# Redesigning a two-helix minibinder against a cupin domain

Target, a cupin domain-containing protein from an unclassified *Novosphingobium*: MFEALGGDVLKVPVTGSAVLRGGGDWRPSDTPGFWVKPLVEDADAGVRTWLMKSDPGANSALHSHGEIEQIYVLEGQFSDAEASYGPGDFIVRAPGAPHLTTCEAGSLSLVIYSPDARSRA

Starting binder, a 74-residue minibinder: NEEEEYFSPKEDRRIRRQARRMLKRVLRKIRRVKKAGKSKKNKRELKKLISIARKIIKMLKDPKIQKKPKGGAP

The predicted pose of the binder on its target:
Amino acid sequence: MFEALGGDVLKVPVTGSAVLRGGGDWRPSDTPGFWVKPLVEDADAGVRTWLMKSDPGANSALHSHGEIEQIYVLEGQFSDAEASYGPGDFIVRAPGAPHLTTCEAGSLSLVIYSPDARSRA
Amino acid sequence: NEEEEYFSPKEDRRIRRQARRMLKRVLRKIRRVKKAGKSKKNKRELKKLISIARKIIKMLKDPKIQKKPKGGAP
Repeated sequence: MFEALGGDVLKVPVTGSAVLRGGGDWRPSDTPGFWVKPLVEDADAGVRTWLMKSDPGANSALHSHGEIEQIYVLEGQFSDAEASYGPGDFIVRAPGAPHLTTCEAGSLSLVIYSPDARSRA
Repeated sequence: NEEEEYFSPKEDRRIRRQARRMLKRVLRKIRRVKKAGKSKKNKRELKKLISIARKIIKMLKDPKIQKKPKGGAP
């Protein structure tokens, strides 16, 4: 049985399952033209899962972070320095990998940030 | 703490090495698009690639690469 948790974003439940119902608000990200809808944010579990969308023409600087980044493209298209990606494509970025994003027509993706368990041993 | 905002020197060197390899690939793509001829499609692609190259160069000129704390773009 699912129990509805308070707030706009989930933490990993201690037991059972939790659900975040659709329809929440988009918030601006730190990069103009990109919007986020957090689904799971749990620093203790090391889990961050967001929906991310871009306005047409949005672009980012080249940036880097220490987490593994996994991206599943739901709608539209975005590009990085290597290729363009469309619906159904899945991208994995290594910890520290420099990357950027450009979006001509806009895009919607599911993005998961994970710690690198190999560095925790 | 300011040290957690930046990568370690070893990580910084590794990231820059990756960025330099990216720049080489982008410059190779630019040369290929120039050889493919002057169409509207190729001019648009060239403009895109040059913009990407400039962003890579900007990171390489930065004295310390900053960790991005939260996802602003994928």

Cupins are named for their small, barrel-shaped fold. The binder lay across one face of this one, with two helices and a C-terminal tail. Helix 1 ran past the target's Glu82 and Pro98, with Met22 on Leu62 and Pro98 and Arg25 in a salt bridge with Glu82. Helix 2 crossed Leu62, Ala81 and Leu100. The tail followed the loop from His63 to Gly66 and ended among Phe34, Met52 and Ile71. The site was therefore mixed: greasy patches, an acidic rim and many exposed backbone groups.

Both the structures and the verdicts on binding below are computed, the verdicts being read from predicted interfaces; nothing here was measured. Each step edited the best design so far, which was replaced only when a variant was predicted to be better.

## p.Lys55Arg + p.Ala73Pro

On helix 2, the binder's Lys55 hydrogen-bonded to the target's Asn59 and the backbone of Ser60, and packed against Leu100. In the tail, Ala73 rested on Phe34, and its backbone bonded to His63. When p.Lys55Arg + p.Ala73Pro was modeled, the complex with the target was predicted to be stabilized, and both edits were carried forward. Arg55 kept Ser60 and Leu100 and added hydrogen bonds to Thr102 and the backbone of Thr101. Pro73 spread over Thr31, Phe34, Ser60 and His63. Larger side chains at both positions probably helped, but the step cannot divide the credit.

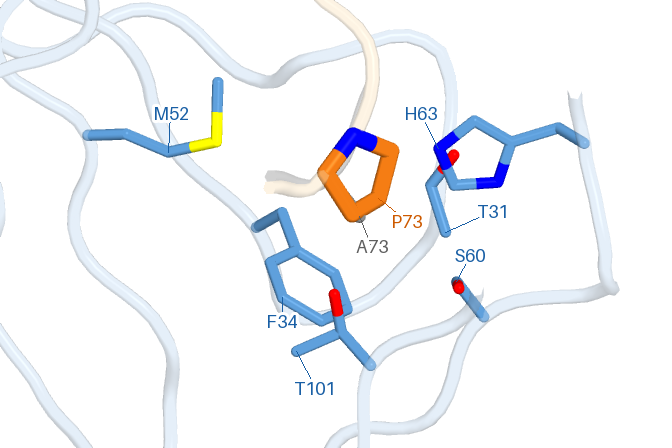
Close-up of p.Ala73Pro, old side chain gray, new one orange and target residues blue, including Phe34, Ser60 and His63. These views use one predicted model apiece and draw its polar contacts as dashes; the text follows the consensus of the predictions, so the two can differ.

## p.Lys29Tyr + p.Lys68Glu

The side chain of helix 1's Lys29 hydrogen-bonded to the target's backbone at Ala81 and Glu82. Lys68, in the tail, packed on His63 and paired backbone to backbone with Ser64. The p.Lys29Tyr + p.Lys68Glu variant looks, by prediction, like a worse binder than the running best. Tyr29 made no lasting contact, while Glu68 kept the old contacts and gained His65. The loss of Lys29's hydrogen bonds is the likelier cause, though the edits were not separated.

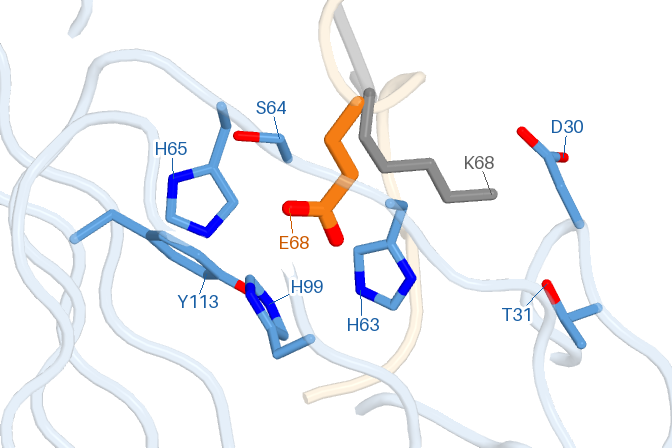
Close-up of p.Lys68Glu, with the target's His63, Ser64 and His65 among the residues drawn.

## p.Arg25His

Arg25, on helix 1, held the target's Glu82 in a salt bridge. Modeling suggested that, upon p.Arg25His, the binder lost much of its affinity for the target. His25 only grazed Ala81 and Glu82, and neighboring Met22 came away from Ala81. Histidine is shorter and carries less positive charge at neutral pH, so it probably could not replace arginine beside this acid.

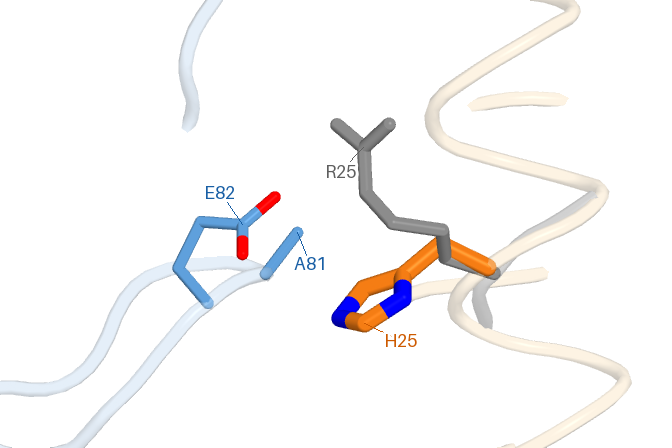
Close-up of p.Arg25His beside the target's Ala81 and Glu82.

## p.Asp12Asn

Asp12, also on helix 1, had no steady contact with the target. When p.Asp12Asn was modeled, the complex with the target was predicted to be essentially unaffected, and the best design so far stayed in place. Asn12 touched nothing either, and the one recorded change was Met59 leaving His63. Removing a charge this far from the partner probably mattered little.

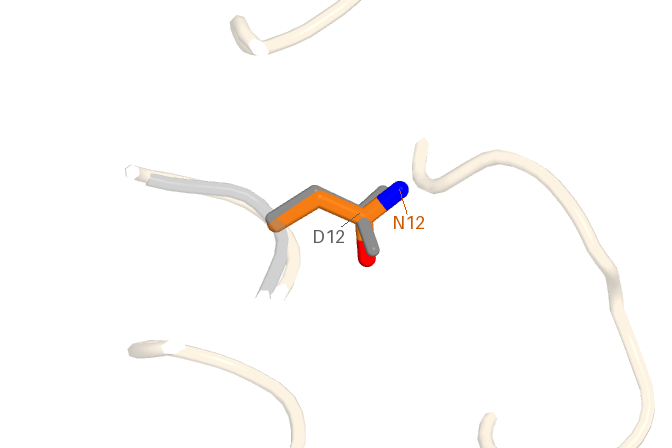
Close-up of p.Asp12Asn, with no target residue near enough to be drawn.

## p.Lys70Leu

In the tail, Lys70 packed on the target's Arg48, bonded to it through its backbone and formed a salt bridge with Glu67. The p.Lys70Leu variant looks, by prediction, like neither a better nor a worse binder than the running best. Leu70 packed on Arg48, Trp50, His65, Glu67 and Tyr113, while Gly72 lost its backbone bond to Tyr113. New greasy contact may have offset the lost salt bridge.

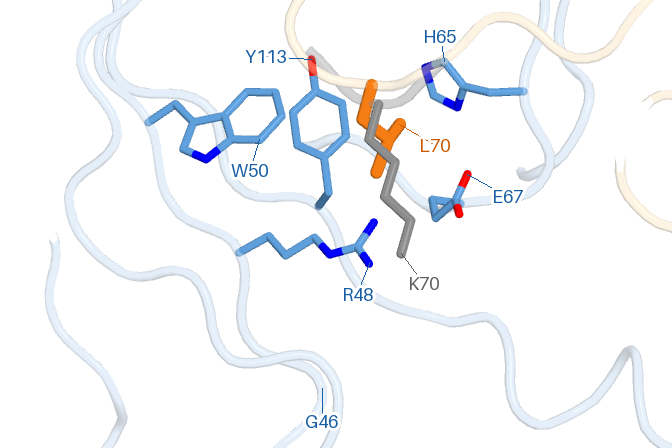
Close-up of p.Lys70Leu, with the target's Arg48, Trp50, Glu67 and Tyr113 among the residues drawn.

## p.Phe7Tyr + p.Met22Leu

Phe7, in the loop before helix 1, packed on the target's Ser64 and His65. Met22 covered Leu62, Ala81 and Pro98. Modeling suggested that, upon p.Phe7Tyr + p.Met22Leu, the binder lost affinity for the target. Tyr7 exchanged its packing for hydrogen bonds to Ser64, while Leu22 kept Ala81, met Glu82 and let go of Leu62 and Pro98. Lost greasy contact is a fair explanation, but either edit could be responsible.

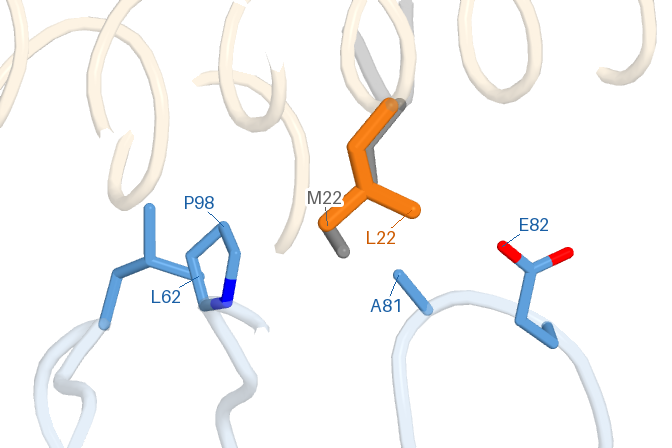
Close-up of p.Met22Leu, with the target's Leu62, Ala81, Glu82 and Pro98.

## p.Lys70Glu

This step returned to Lys70, with its salt bridge to the target's Glu67 and its hold on Arg48. When p.Lys70Glu was modeled, the complex with the target was predicted to be about as stable as before, so the edit was not kept. Glu70 retained the backbone bond to Arg48 but sat near Asp30, a like charge. Lys68 gained a hydrogen bond to Thr31. The salt bridge apparently contributed little, since even reversing the charge had no clear cost.

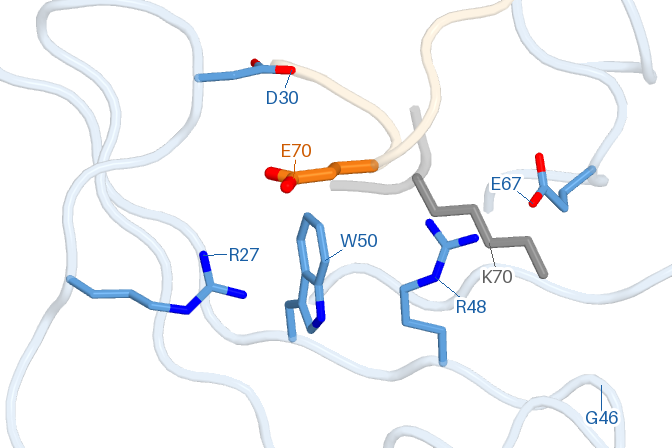
Close-up of p.Lys70Glu, with the target's Asp30, Arg48 and Glu67 among the residues drawn.

## p.Lys70His

The same lysine, with the same contacts to the target's Arg48 and Glu67, was now exchanged for histidine. The p.Lys70His variant looks, by prediction, like neither a better nor a worse binder than the running best. His70 kept only the backbone bond to Arg48. That bond survived here and with glutamate but was not seen with leucine, so position 70 appears tolerant whatever its side chain does.

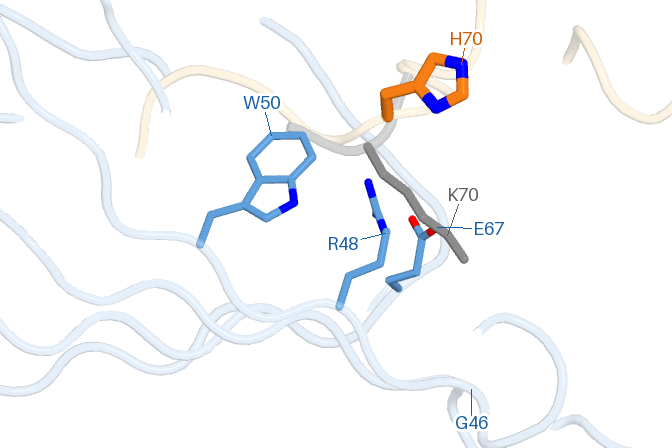
Close-up of p.Lys70His, with the target's Arg48, Trp50 and Glu67 among the residues drawn.

## p.Met59Phe + p.Pro73Ser

Met59, on helix 2, packed on the target's Leu62 and His63. Pro73 covered Thr31, Phe34, Ser60 and His63, with a backbone bond to His63. Modeling suggested that, upon p.Met59Phe + p.Pro73Ser, the binder roughly retained its affinity for the target. Phe59 kept its contacts and added Pro98. Ser73 held only Phe34 and a hydrogen bond to Ser60, and Gly72 lost Tyr113. The greasy surface gained at 59 may have balanced the losses in the tail.

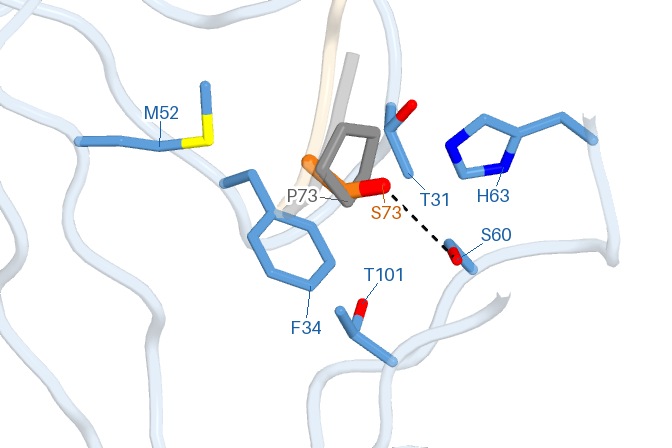
Close-up of p.Pro73Ser, with the target's Thr31, Phe34, Ser60 and His63 among the residues drawn.

## p.Pro69Gln

Pro69, in the tail, only brushed the target's Asp30 and Arg48. When p.Pro69Gln was modeled, the complex with the target was predicted to be stabilized, and glutamine was carried forward. Gln69 packed on His63, and its backbone bonded to Ser64 and His65. Lys68 gave up its own backbone bond to Ser64 but joined Phe7 in packing on Gly66, and Phe7 also reached Gly96. The closer fit of the tail along this loop probably explains the gain.

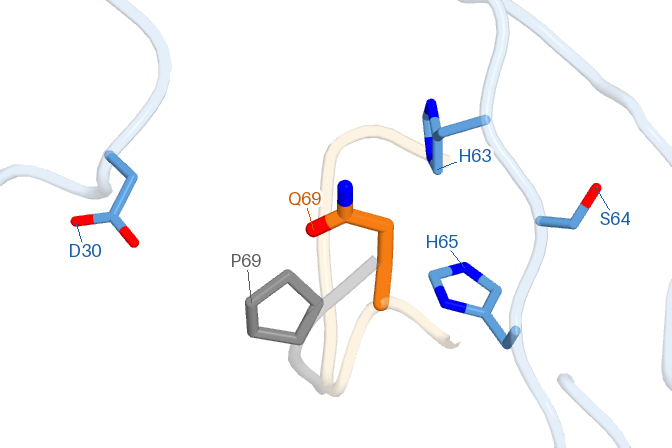
Close-up of p.Pro69Gln, with the target's Asp30, His63, Ser64 and His65.

## p.Gln18Leu + p.Met22Asp

On helix 1, Gln18 packed on the target's Pro98, and Met22 on Ala81 and Pro98. The p.Gln18Leu + p.Met22Asp variant looks, by prediction, like a far worse binder than the running best. Leu18 still packed on Pro98, but Asp22 lost both contacts and sat close to Glu82. Two negative charges repel, which makes Asp22 the likelier culprit, though it was not tested alone.

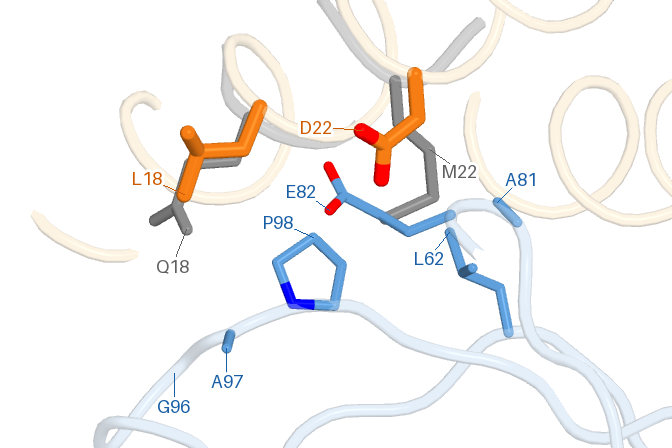
Close-up of p.Gln18Leu and p.Met22Asp, with the target's Ala81, Glu82 and Pro98 among the residues drawn.

## p.Phe7Leu

Phe7 now packed on the target's Ser64, His65, Gly66 and Gly96. Modeling suggested that, upon p.Phe7Leu, the binder lost affinity for the target. Leu7 had no steady contact, and Gln69 lost its backbone bonds to Ser64 and His65. Leucine is greasy but smaller and not aromatic, so it probably filled this spot poorly.

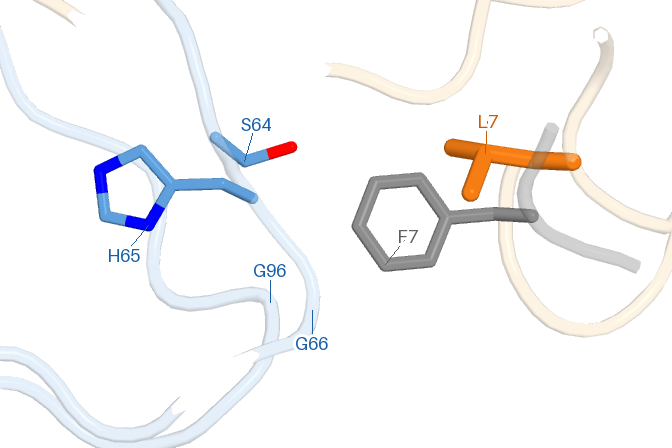
Close-up of p.Phe7Leu, with the target's Ser64, His65, Gly66 and Gly96.

## p.Gln69His

Gln69 packed on the target's His63 and held Ser64 and His65 through its backbone. When p.Gln69His was modeled, the complex with the target was predicted to be neither clearly stabilized nor destabilized. His69 reproduced every one of those contacts. Because the hydrogen bonds came from the backbone, the change of side chain probably mattered little.

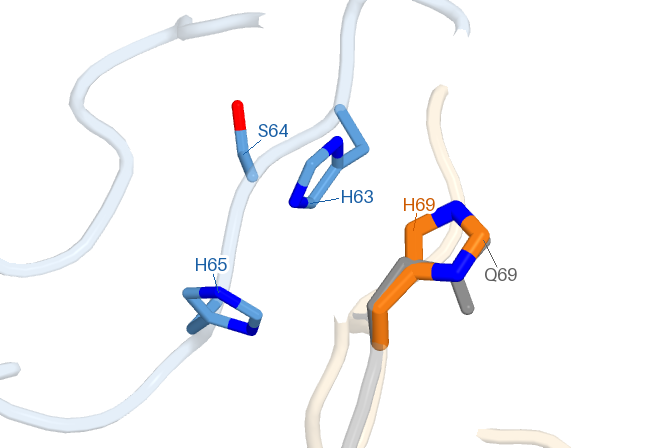
Close-up of p.Gln69His, with the target's His63, Ser64 and His65.

## p.Lys48Ala

Lys48, on helix 2, hydrogen-bonded to the target's Ser79 and Ser84 and packed on Thr102. The p.Lys48Ala variant looks, by prediction, like a worse binder than the running best. Ala48 reached none of them. Its small, nonpolar side chain could not replace the lysine's hydrogen bonds, the likely reason for the loss.

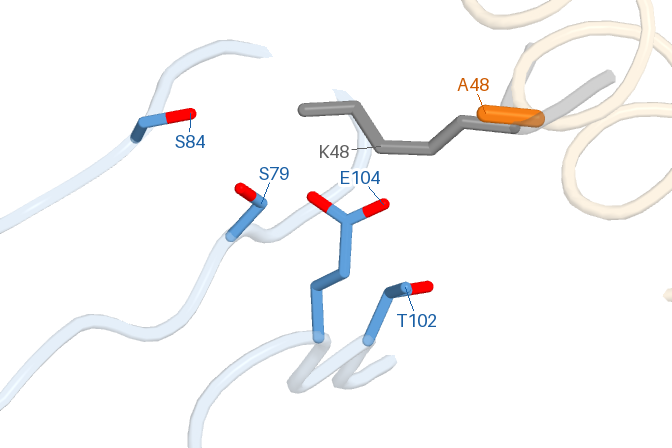
Close-up of p.Lys48Ala, with the target's Ser79, Ser84, Thr102 and Glu104.

## p.Ile56Arg

Ile56, on helix 2, packed on the target's Leu62. Modeling suggested that, upon p.Ile56Arg, the binder lost much of its affinity for the target. The model could not place Arg56 reliably, so its contacts are unknown. A charged side chain facing a greasy leucine is a plausible reason.

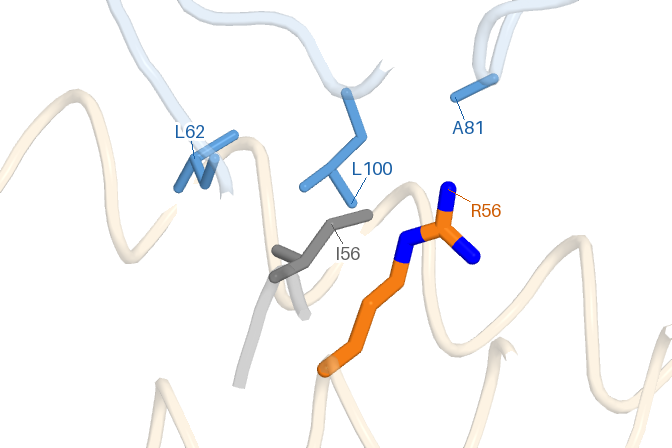
Close-up of p.Ile56Arg, with the target's Leu62, Ala81 and Leu100.

## p.Phe7Leu + p.Lys67Asn

Phe7 again packed on the target's Ser64, His65, Gly66 and Gly96, while Lys67 just brushed Ser64. When p.Phe7Leu + p.Lys67Asn was modeled, the complex with the target was predicted to be strongly destabilized. Asn67 gained hydrogen bonds to Ser64, but Leu7 barely met that residue, and Gln69 again lost its backbone bonds. Losing the aromatic ring probably accounts for part of this; the contacts do not show why the result was so poor.

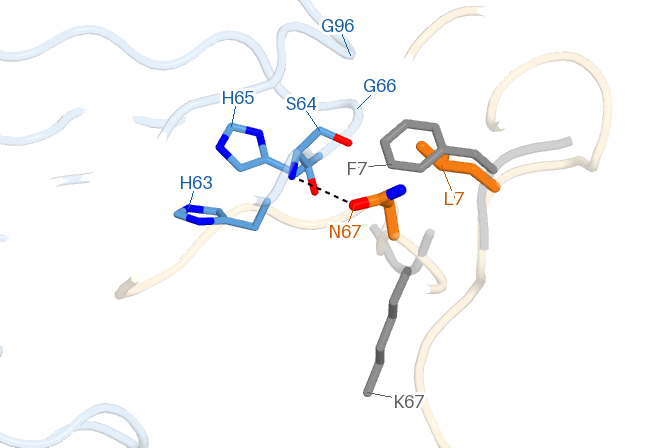
Close-up of p.Phe7Leu and p.Lys67Asn, with the target's Ser64, His65, Gly66 and Gly96 among the residues drawn.

## p.Gln69His + p.Pro73Ser

Gln69 held the target's His63, Ser64 and His65 as before. Pro73 packed on Thr31, Phe34, Ser60, His63 and Thr101, with backbone bonds to His63 and Thr101. The p.Gln69His + p.Pro73Ser variant looks, by prediction, like neither a better nor a worse binder than the running best. His69 kept all its contacts, but Ser73 kept only Phe34, and Gly72 lost Tyr113. Lys70 regained its salt bridge with Glu67, which may have compensated in part.

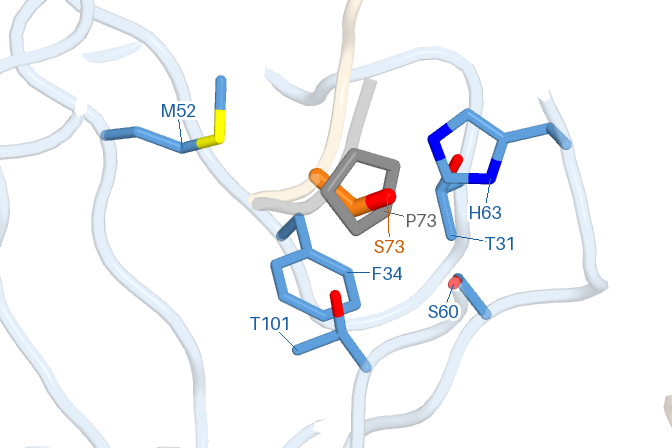
Close-up of p.Pro73Ser, with the target's Phe34, Ser60, His63 and Thr101 among the residues drawn.

## p.Arg55Lys + p.Met59Phe

Arg55 packed on the target's Asn59 and Leu100 and hydrogen-bonded to Thr102 and the backbone of Ser60 and Thr101. Met59 packed on Leu62. Modeling suggested that, upon p.Arg55Lys + p.Met59Phe, the binder lost affinity for the target. Lys55 bonded to Asn59 and Ser60 but no longer to Thr101 or Thr102. Phe59 still packed on Leu62, while Ile56 lost it. The smaller set of polar contacts at 55 is a likely cause, though not an isolated one.

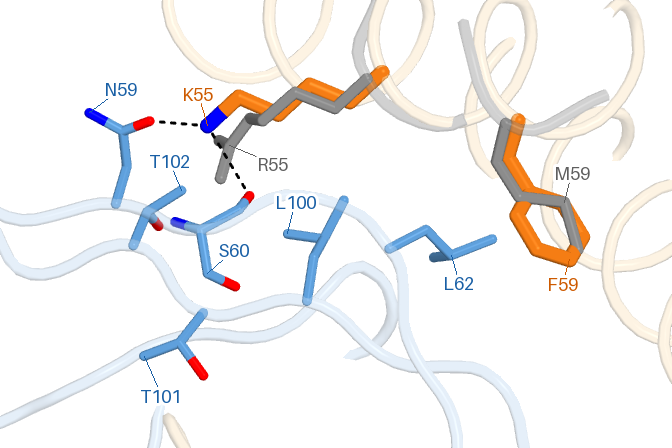
Close-up of p.Arg55Lys and p.Met59Phe, with the target's Asn59, Leu62, Thr101 and Thr102 among the residues drawn.

## p.Met22Arg + p.Lys48Asp

Met22 packed on the target's Ala81 and Pro98, and Lys48 held Ser79, Ser84 and Thr102. When p.Met22Arg + p.Lys48Asp was modeled, the complex with the target was predicted to be strongly destabilized. Neither new side chain could be placed reliably. Putting charge on a greasy contact and reversing it at a polar one are both plausible causes, and the step does not separate them.

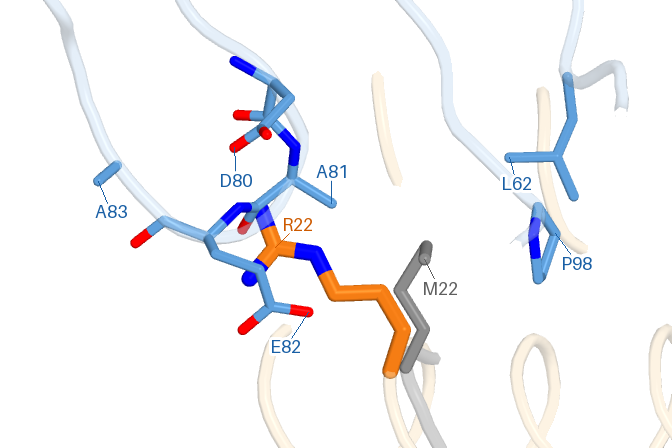
Close-up of p.Met22Arg, laid onto the earlier design's pose, with the target's Ala81, Glu82 and Pro98 among the residues drawn.

## The best design overall

The best design overall carried p.Lys55Arg, p.Pro69Gln and p.Ala73Pro, and was predicted to bind far better than the start: NEEEEYFSPKEDRRIRRQARRMLKRVLRKIRRVKKAGKSKKNKRELKKLISIARRIIKMLKDPKIQKKQKGGPP

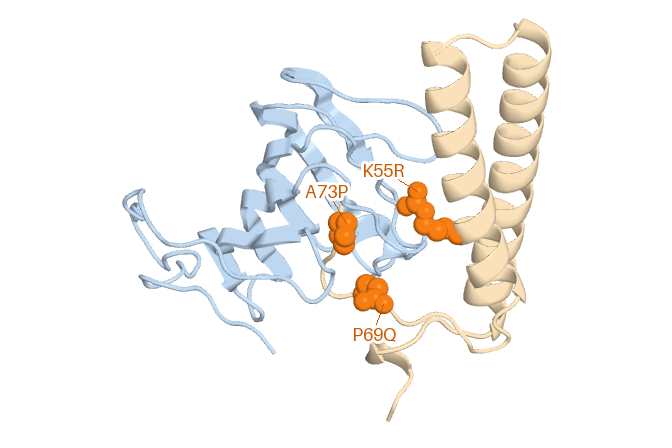
The whole complex, target pale blue and binder pale orange, with the side chains that differ from the start as orange spheres.

## What this target wants from a binder

The predictions favor a positive, hydrogen-bonding edge along the target's acidic and polar rim. Arginine at 25, facing Glu82, had the clearest support, and lysine at 48, near Ser79 and Ser84, was also better than alanine. Arginine at 55 looked better than lysine, but both comparisons included a second edit. Lysine at 29 is a reasonable choice on the same uncertain footing.

Between these polar contacts, the predictions favor greasy side chains: isoleucine at 56 against Leu62, and probably methionine at 22 against Ala81 and Pro98. Charge is best avoided at both, though at 22 it was tried only alongside other edits. At 7, phenylalanine was favored over leucine beside the loop from Ser64 to Gly66; tyrosine was never tested alone.

In the tail, backbone contact seemed to count most. Glutamine at 69 was favored over proline, and histidine served about equally well. Position 70 accepted lysine, leucine, glutamate or histidine with little predicted change. Proline at 73 arrived with a gain it shared with Arg55, and serine there, always paired with another edit, showed no clear cost. That position is therefore a weaker guide than 7, 25, 48 or 56.